The target is a YlbF family regulator from a Spirochaetota bacterium.

Target sequence: MSDIEDIKQKAYELANSIAEHPVATRYFSLLQQMNEDEEALQLLSRLVEHGKKLNQKMESGEIDIENDPVSVELREALIEKPLVKEFVTAQNEYLGLIKEIMEILHHRLNP

Starting nanobody, numbered sequentially rather than by an antibody scheme: EVQLVESGGGVVQPGGSLRLSCVASRIIHVLYFMAWYRQTPGNQRDWLATISGGDAKAYADSVKGRFTVSRDNAKNTVYLQMNSLRPEDTALYYCRDDFFDYWGQGTLVTVSS

This is the structural model for those sequences.
Amino acid sequence: MSDIEDIKQKAYELANSIAEHPVATRYFSLLQQMNEDEEALQLLSRLVEHGKKLNQKMESGEIDIENDPVSVELREALIEKPLVKEFVTAQNEYLGLIKEIMEILHHRLNP
Amino acid sequence: EVQLVESGGGVVQPGGSLRLSCVASRIIHVLYFMAWYRQTPGNQRDWLATISGGDAKAYADSVKGRFTVSRDNAKNTVYLQMNSLRPEDTALYYCRDDFFDYWGQGTLVTVSS
């Protein structure tokens, strides 16, 4: 096997180890559930869009974040649809794992 | 399950400083809004400060210029730096994930001579 093919094989073995880790299996399971639930997808879209608008309000000096009517509505919707909260949490854990792995690679390769 | 744990409370003299920490058992992310609240006996929790995933910051008028919210994503930690403390800042201090409604158990700050 060529030196490059051996590197590729090790990359494949790493990917398999990541895919078998509970952080990854939980994320991909919840991702599938999200993709099958139009209401959950719509709520996630509203959360992302509202987060951008709220960030702009905070930068402009508007500070009544707790009583913002859209924020209140979204918090209530998230209680009624816990799948969205579970998904975002799992996604963050998975992306955190990927980030740590990428940092190991970058550190080792860029002494 | 996400758990939030506040620490750094204690007894301090007026004019003193404290830094509170809120450690999340899981990652704090750019889509989330993390906030600090405080509560005095017999009163509702008062909002103090919020930090967004984009590092935008907002403060209640009562603490502007004295308190600073910040975070360290590598440690999954949000901080509240409290300077120029006054006796009326005496309270139980809480952190909150504002959209997912996770609360910590609180840390007590006492400002007295």

Every structure and outcome here is a computed prediction, and none is a measurement.

Q: The binder's Phe33, in CDR1, rests on target Gly51, Leu54 and Met58, and its Phe99, in CDR3, on Leu47, His50 and Ser71. Do Phe33Leu and Phe99Val sacrifice predicted binding strength?

A: Yes, predicted strength is sacrificed, so the starting nanobody remains the working design. The variant cannot be placed reliably on the target. Its smaller side chains may cover this largely nonpolar surface less well.

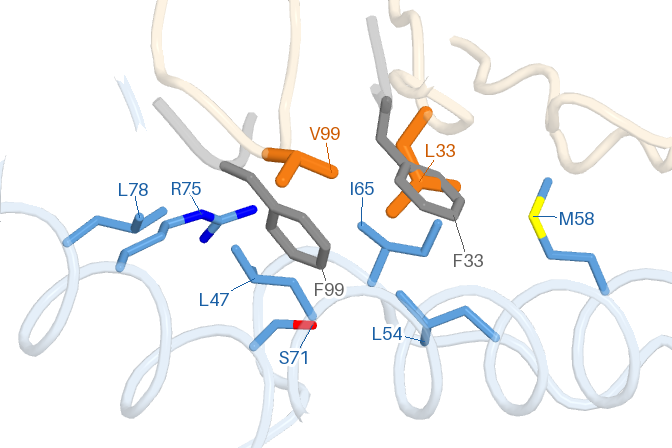
Phe33Leu and Phe99Val near target Leu47, Leu54 and Met58, with old side chains gray, new ones orange and target residues blue. In every panel, a dashed line is a polar contact in that particular model; the text counts only contacts that most of the models share.

Q: Binder Arg26 (CDR1) grazes target Glu93, Ala56 (CDR2) touches Met58, and Phe100 (CDR3) lies against Leu78, Lys85 and Val88. With Arg26His, Ala56Gly and Phe100Tyr, is the predicted binder stronger or weaker than the working design?

A: Weaker, by prediction. No dependable pose emerges, so contacts cannot explain the drop.

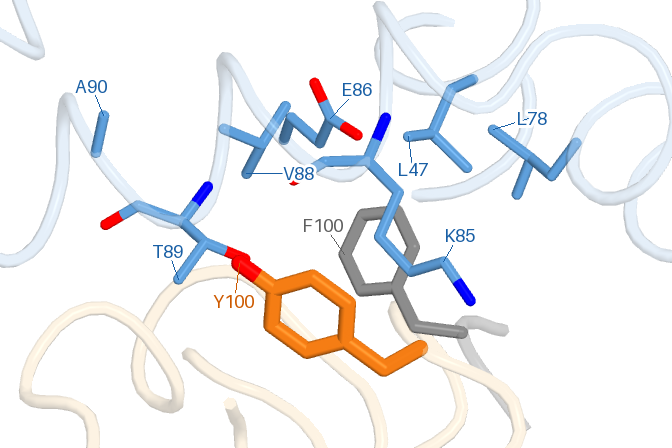
Phe100Tyr, overlaid on the earlier pose, beside target Leu78, Lys85 and Val88.

Q: Do Phe33Met and Phe99Lys, which replace the binder's rings at target Leu54 and Leu47 respectively, improve modelled complementarity?

A: No, predicted binding worsens. The pose is uncertain, but a charged lysine would plausibly be costly to bury beside leucine.

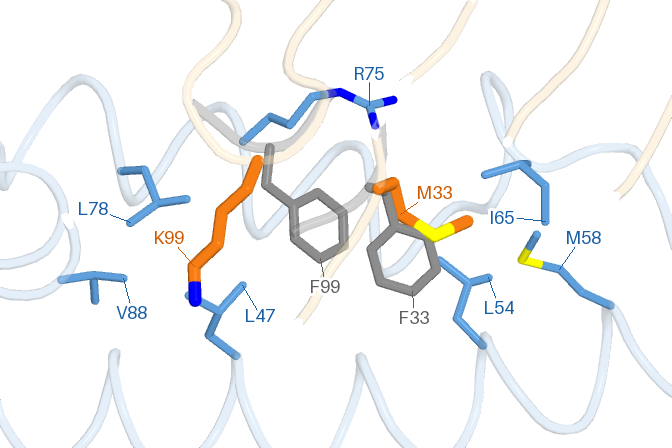
Phe33Met and Phe99Lys, overlaid on the earlier pose, near target Leu47, Leu54 and Met58.

Q: Binder Ile27 touches target Asn92, while Phe99 and Phe100 cover a patch including target Leu47, Leu78 and Val88. Do Ile27Leu, Phe99Val and Phe100Met sacrifice computed strength?

A: Yes, computed strength falls. There is no trustworthy pose, though losing two adjacent aromatic rings is a likely cause.

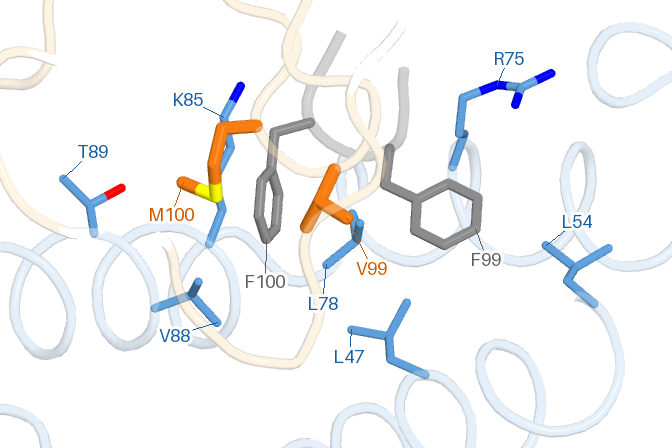
Phe99Val and Phe100Met near target Leu47, Leu78 and Val88.

Q: Ile27Leu and Tyr102Phe alter the binder's contacts with target Asn92 and Lys85 respectively. Should we expect a stronger binder or a weaker one?

A: A weaker one is expected. Both substitutions are conservative, and without a reliable pose the reason stays open.

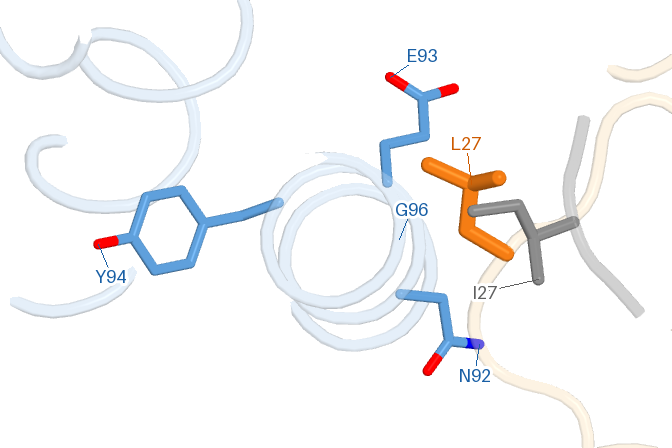
Ile27Leu, overlaid on the earlier pose, beside target Asn92 and Glu93.

Q: Binder Phe33 leans on target Met58, which binder Lys57 only brushes. Do Phe33Leu and Lys57Gly improve the modelled fit?

A: No, predicted binding is about unchanged, and the working design stays. The pose is again uncertain, but the result suggests that Phe99Val was the costlier substitution when paired with Phe33Leu.

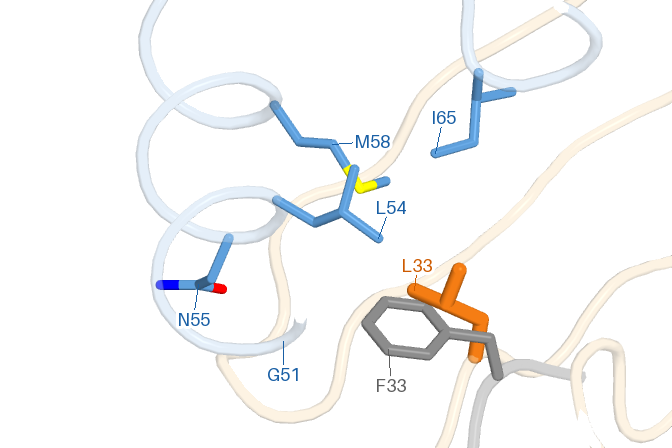
Phe33Leu beside target Gly51, Leu54 and Met58.

Q: Binder His29 hydrogen-bonds to target Asn92, and Asp98, in CDR3, forms a salt bridge with target Arg75. Do His29Phe and Asp98Tyr sacrifice predicted strength?

A: No, predicted strength improves greatly, and this becomes the working design. Phe29 meets target Leu47 and Val88. Tyr98 lies against target Ile65, Ser71 and Arg75, hydrogen-bonds to the Ile65 backbone, and uses its own backbone to bond with Arg75. The binder's framework Trp47 also gains target Ile65 and Glu66. Broader packing probably outweighs the lost salt bridge, though neither substitution can take sole credit.

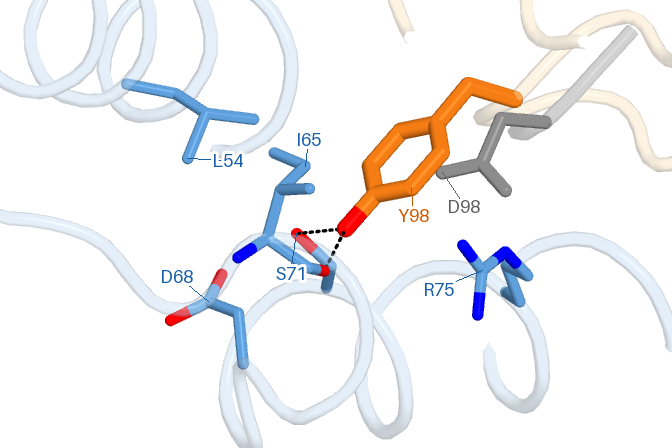
Asp98Tyr among target Ile65, Ser71 and Arg75.

Q: Binder Val30 skims target Asn92, Tyr32 rests on Gly51, and Thr50, in CDR2, on Met58 and Ile65. Do Val30Gly, Tyr32Asn and Thr50Val give a stronger or weaker predicted binder?

A: A stronger one is predicted, and all three carry forward into the working design. Gly30 makes no steady contact, Asn32 hydrogen-bonds to target Asn92, and Val50 keeps threonine's nonpolar partners, which probably suit it better. Binder Arg26 gains a salt bridge to target Glu93, and the Phe29 backbone bonds to Asn92, so glycine may help CDR1 resettle.

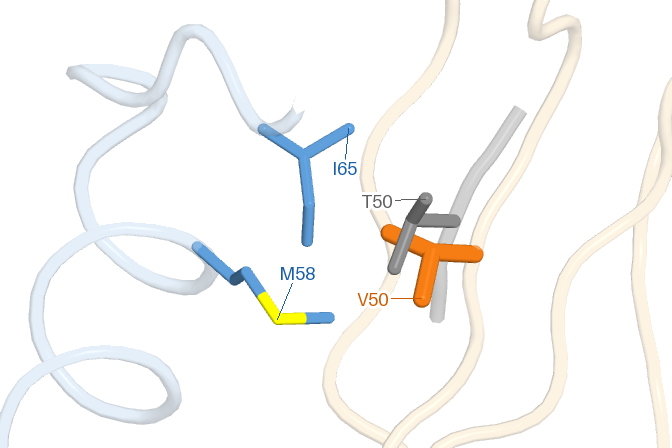
Thr50Val against target Met58 and Ile65.

Q: Binder Val50 touches target Met58 and Ile65, and Phe100 now spans Leu47, Leu78, Lys85 and Val88. Do Val50Thr and Phe100Leu improve modelled complementarity?

A: No, modelled binding worsens. Thr50 keeps the same neighbours, but Leu100 misses both target leucines. A shorter reach at 100 and a polar hydroxyl at 50 could each contribute.

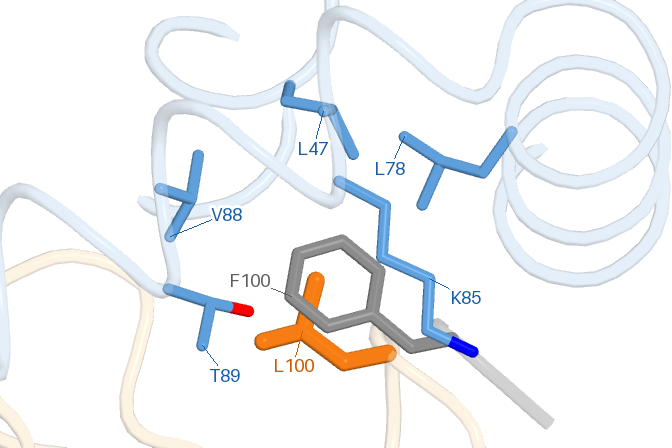
Phe100Leu near target Leu47, Leu78 and Val88.

Q: Binder Arg26 pairs with target Glu93, Ser52 hydrogen-bonds to Asn55, and Ala56 touches Met58. Do Arg26Gly, Ser52Arg and Ala56Met cost predicted strength?

A: Yes, the predicted loss is large. Arg52 still bonds to target Asn55 and adds Gly51 and Met58, while Met56 reaches Glu59. However, Gly26 loses the salt bridge, and binder Ile27 and Phe29 lose contacts with target Asn92. The extra CDR2 contacts apparently cannot offset a loosened CDR1.

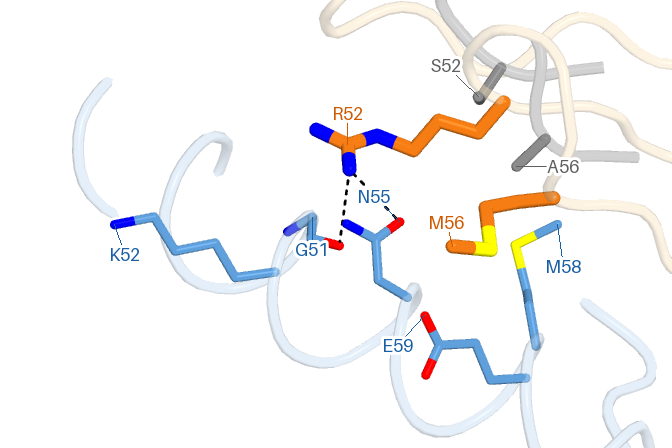
Ser52Arg and Ala56Met near target Asn55, Met58 and Glu59.

Q: Binder Ser52 bonds to target Asn55, while Ala56 and, faintly, Lys57 touch target Met58. Is a design with Ser52Glu, Ala56Gly and Lys57Arg computed to be stronger or weaker?

A: It is computed to be weaker. Glu52 touches target Asn55 and Met58 without the hydrogen bond, and Gly56 and Arg57 hardly reach the target. Binder Phe29 and Tyr98 also lose backbone hydrogen bonds, suggesting a wider shift.

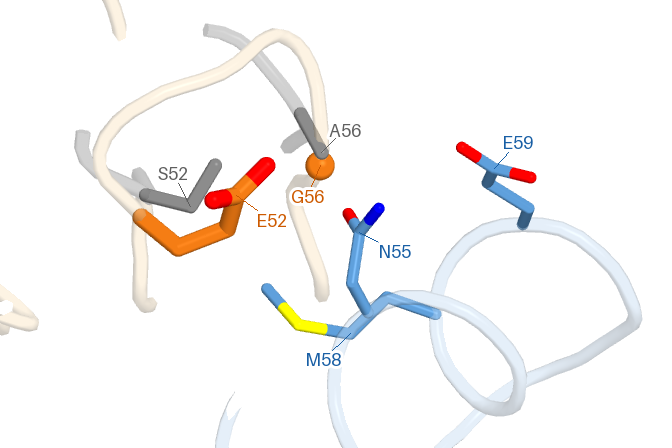
Ser52Glu and Ala56Gly beside target Asn55 and Met58.

Q: Binder Arg96 sits near the like-charged target Arg75, Phe100 fills its nonpolar patch, and Tyr102 grazes target Lys85. Do Arg96Gly, Phe100Leu and Tyr102Arg improve the modelled fit?

A: No, predicted binding declines. Gly96 has no steady partner, Leu100 keeps only target Lys85, and Arg102 just brushes Thr89. Any relief from repulsion seems outweighed by lost packing.

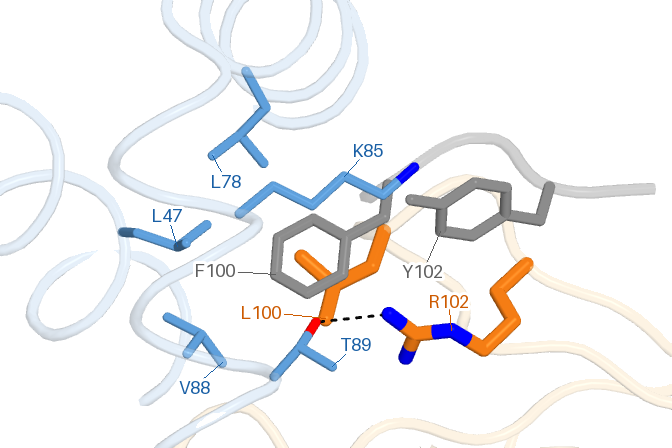
Phe100Leu and Tyr102Arg near target Lys85, Val88 and Thr89.

Q: Binder Phe29 bonds through its backbone to target Asn92, and Phe100 reaches target Leu47 and Leu78. Do Phe29Tyr and Phe100Leu sacrifice expected strength?

A: Yes, expected strength drops. Tyr29 only skims Asn92, Leu100 again misses both leucines, and binder Arg26 parts from target Glu93. Leucine looks too small for position 100, although it is never tested alone.

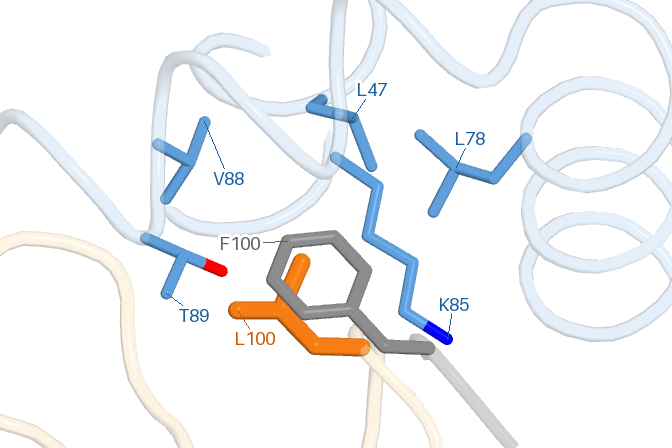
Phe100Leu beside target Leu78, Lys85 and Val88.

Q: Binder Ile27 contacts target Asn92 and Glu93, Asn32 bonds to Asn92, and Phe100 covers the Leu78 patch. With Ile27Val, Asn32Lys and Phe100Tyr, is the predicted binder stronger or weaker?

A: The prediction is weaker. Tyr100 keeps the same partners and Val27 retains a backbone bond to target Asn92, but Lys32 finds no steady contact. With binder Arg26 also leaving target Glu93, the cost may lie mainly in CDR1.

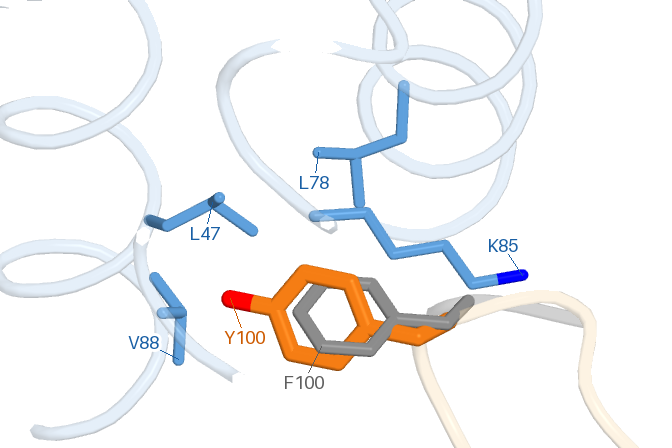
Phe100Tyr among target Leu47, Leu78, Lys85 and Val88.

Q: Binder Tyr98 hydrogen-bonds to target Ser71 and the Ile65 backbone, and Phe100 extends to target Leu47. Do Tyr98Phe and Phe100Tyr improve computed complementarity?

A: No, computed binding worsens. Phe98 keeps its packing but loses those bonds, Tyr100 gives up Leu47, and binder Ile27 loses packing on target Asn92 and Glu93. A hydroxyl may suit the nonpolar site at 100 poorly, but either substitution could contribute.

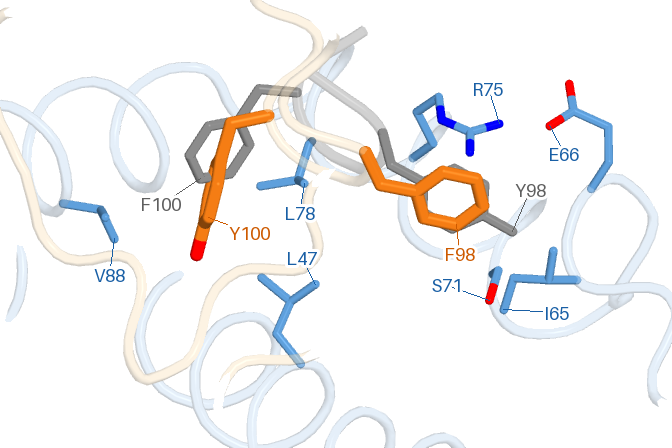
Tyr98Phe and Phe100Tyr near target Ile65, Ser71 and Leu78.

Q: Binder Phe99 lies against target Leu47, His50, Leu54 and Ser71, with Phe100 on the adjoining patch. Do Phe99Asn and Phe100Gln sacrifice predicted strength?

A: Yes, predicted strength falls sharply, and no reliable pose remains. Polar amides are probably poor replacements for rings on this leucine-rich surface.

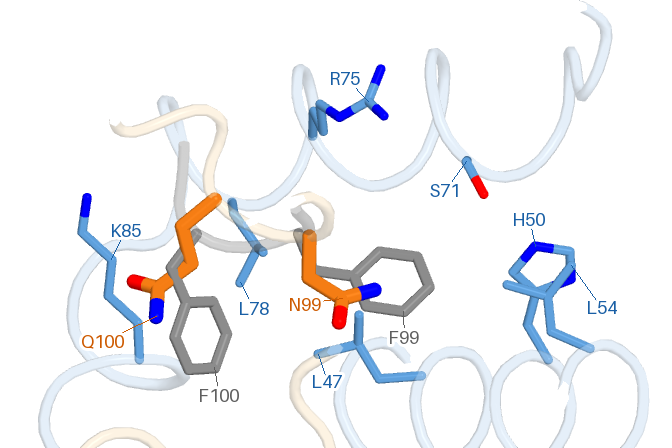
Phe99Asn and Phe100Gln near target Leu47, Leu54 and Leu78.

Q: Binder Ser52 bonds to target Asn55, Tyr98 to Ile65 and Ser71, and Phe99 touches Leu47 and Leu54. Do Ser52Gly, Tyr98Trp and Phe99Trp make a stronger or weaker modelled binder?

A: A much weaker one, as modelled. Gly52 loses its hydrogen bond, Trp98 trades tyrosine's side-chain bonds for one to target Glu66, and Trp99 leaves Leu54 for Leu74 and Leu78. The bulkier rings may displace the binder, whose Arg26 also loses its salt bridge.

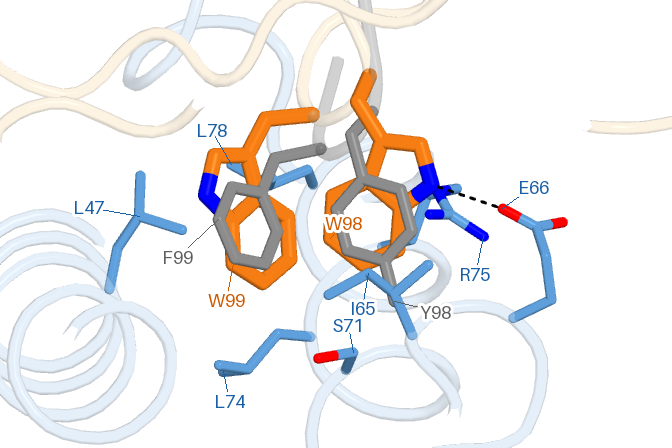
Tyr98Trp and Phe99Trp near target Glu66, Leu74 and Leu78.

Q: Binder Ile28 grazes target Asn92, Ser52 bonds to Asn55, and Tyr98 to Ile65, Ser71 and Arg75. Do Ile28Leu, Ser52Lys and Tyr98Phe improve the predicted fit?

A: No, predicted binding is about the same, and the working design stays. Leu28 remains peripheral, Lys52 rests on target Asn55, and Phe98 on Ile65, Glu66, Ser71 and Arg75. The ring at 98 may matter more than its hydroxyl, though a new salt bridge from binder Arg96 to target Glu66 could be compensating.

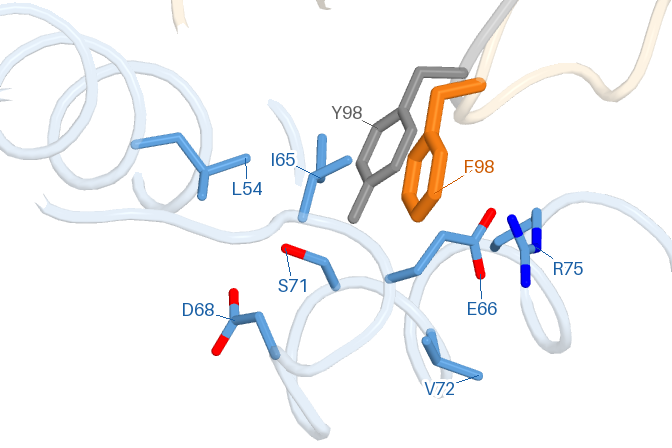
Tyr98Phe among target Ile65, Glu66, Ser71 and Arg75.

Q: Tyr98Val and Phe100Asn replace the binder's rings at target Ile65 and Leu78 respectively. Do they sacrifice computed strength?

A: Yes, the computed loss is large. The variant has no dependable pose, plausibly because neither small side chain can supply the missing aromatic packing.

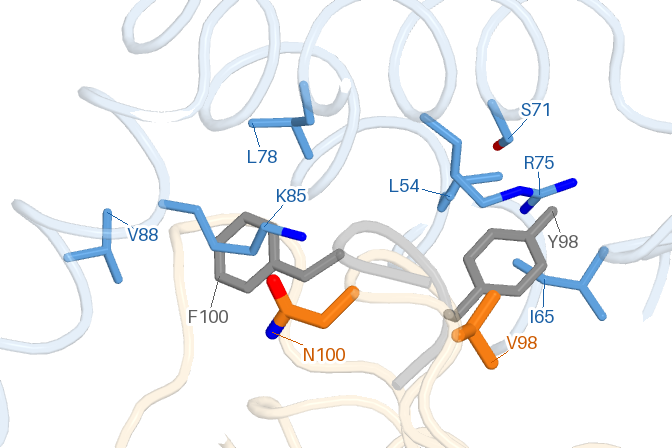
Tyr98Val and Phe100Asn near target Ile65, Arg75 and Leu78.

The best design overall carries His29Phe, Val30Gly, Tyr32Asn, Thr50Val and Asp98Tyr. It is predicted to bind far better than the starting nanobody, with a confidently modelled interface.

Final sequence: EVQLVESGGGVVQPGGSLRLSCVASRIIFGLNFMAWYRQTPGNQRDWLAVISGGDAKAYADSVKGRFTVSRDNAKNTVYLQMNSLRPEDTALYYCRDYFFDYWGQGTLVTVSS

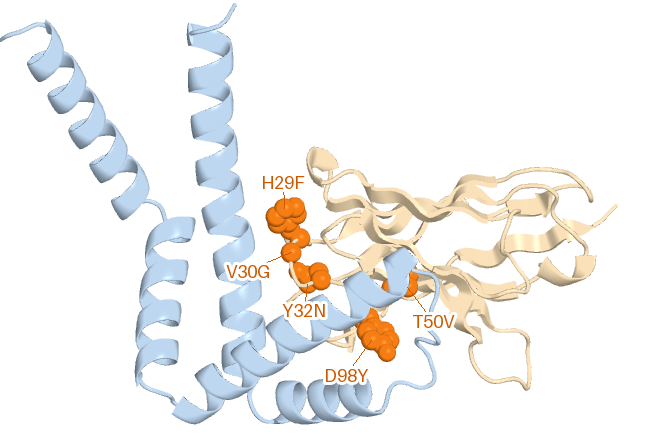
The whole final complex, with the target pale blue, the binder pale orange and side chains that differ from the start as orange spheres.

The predictions favor an aromatic CDR3: Tyr98 against target Ile65, Ser71 and Arg75, Phe99 against Leu47, His50 and Leu54, and Phe100 against Leu47, Leu78, Lys85 and Val88. Phenylalanine can serve at 98 in some company. Around this core, they favor nonpolar binder residues, Phe33 and Val50, over target Met58, and Trp47 on target Ile65. CDR1 supplies a polar grip, with Arg26 paired to target Glu93, and Asn32 and the loop backbone bonded to target Asn92.

The predictions disfavor designs with smaller or more polar residues at binder positions 99 and 100, tryptophans at both 98 and 99, or substitutions that loosen CDR1, even when contacts appear elsewhere. Because every design combines substitutions, these preferences for individual positions remain inferences.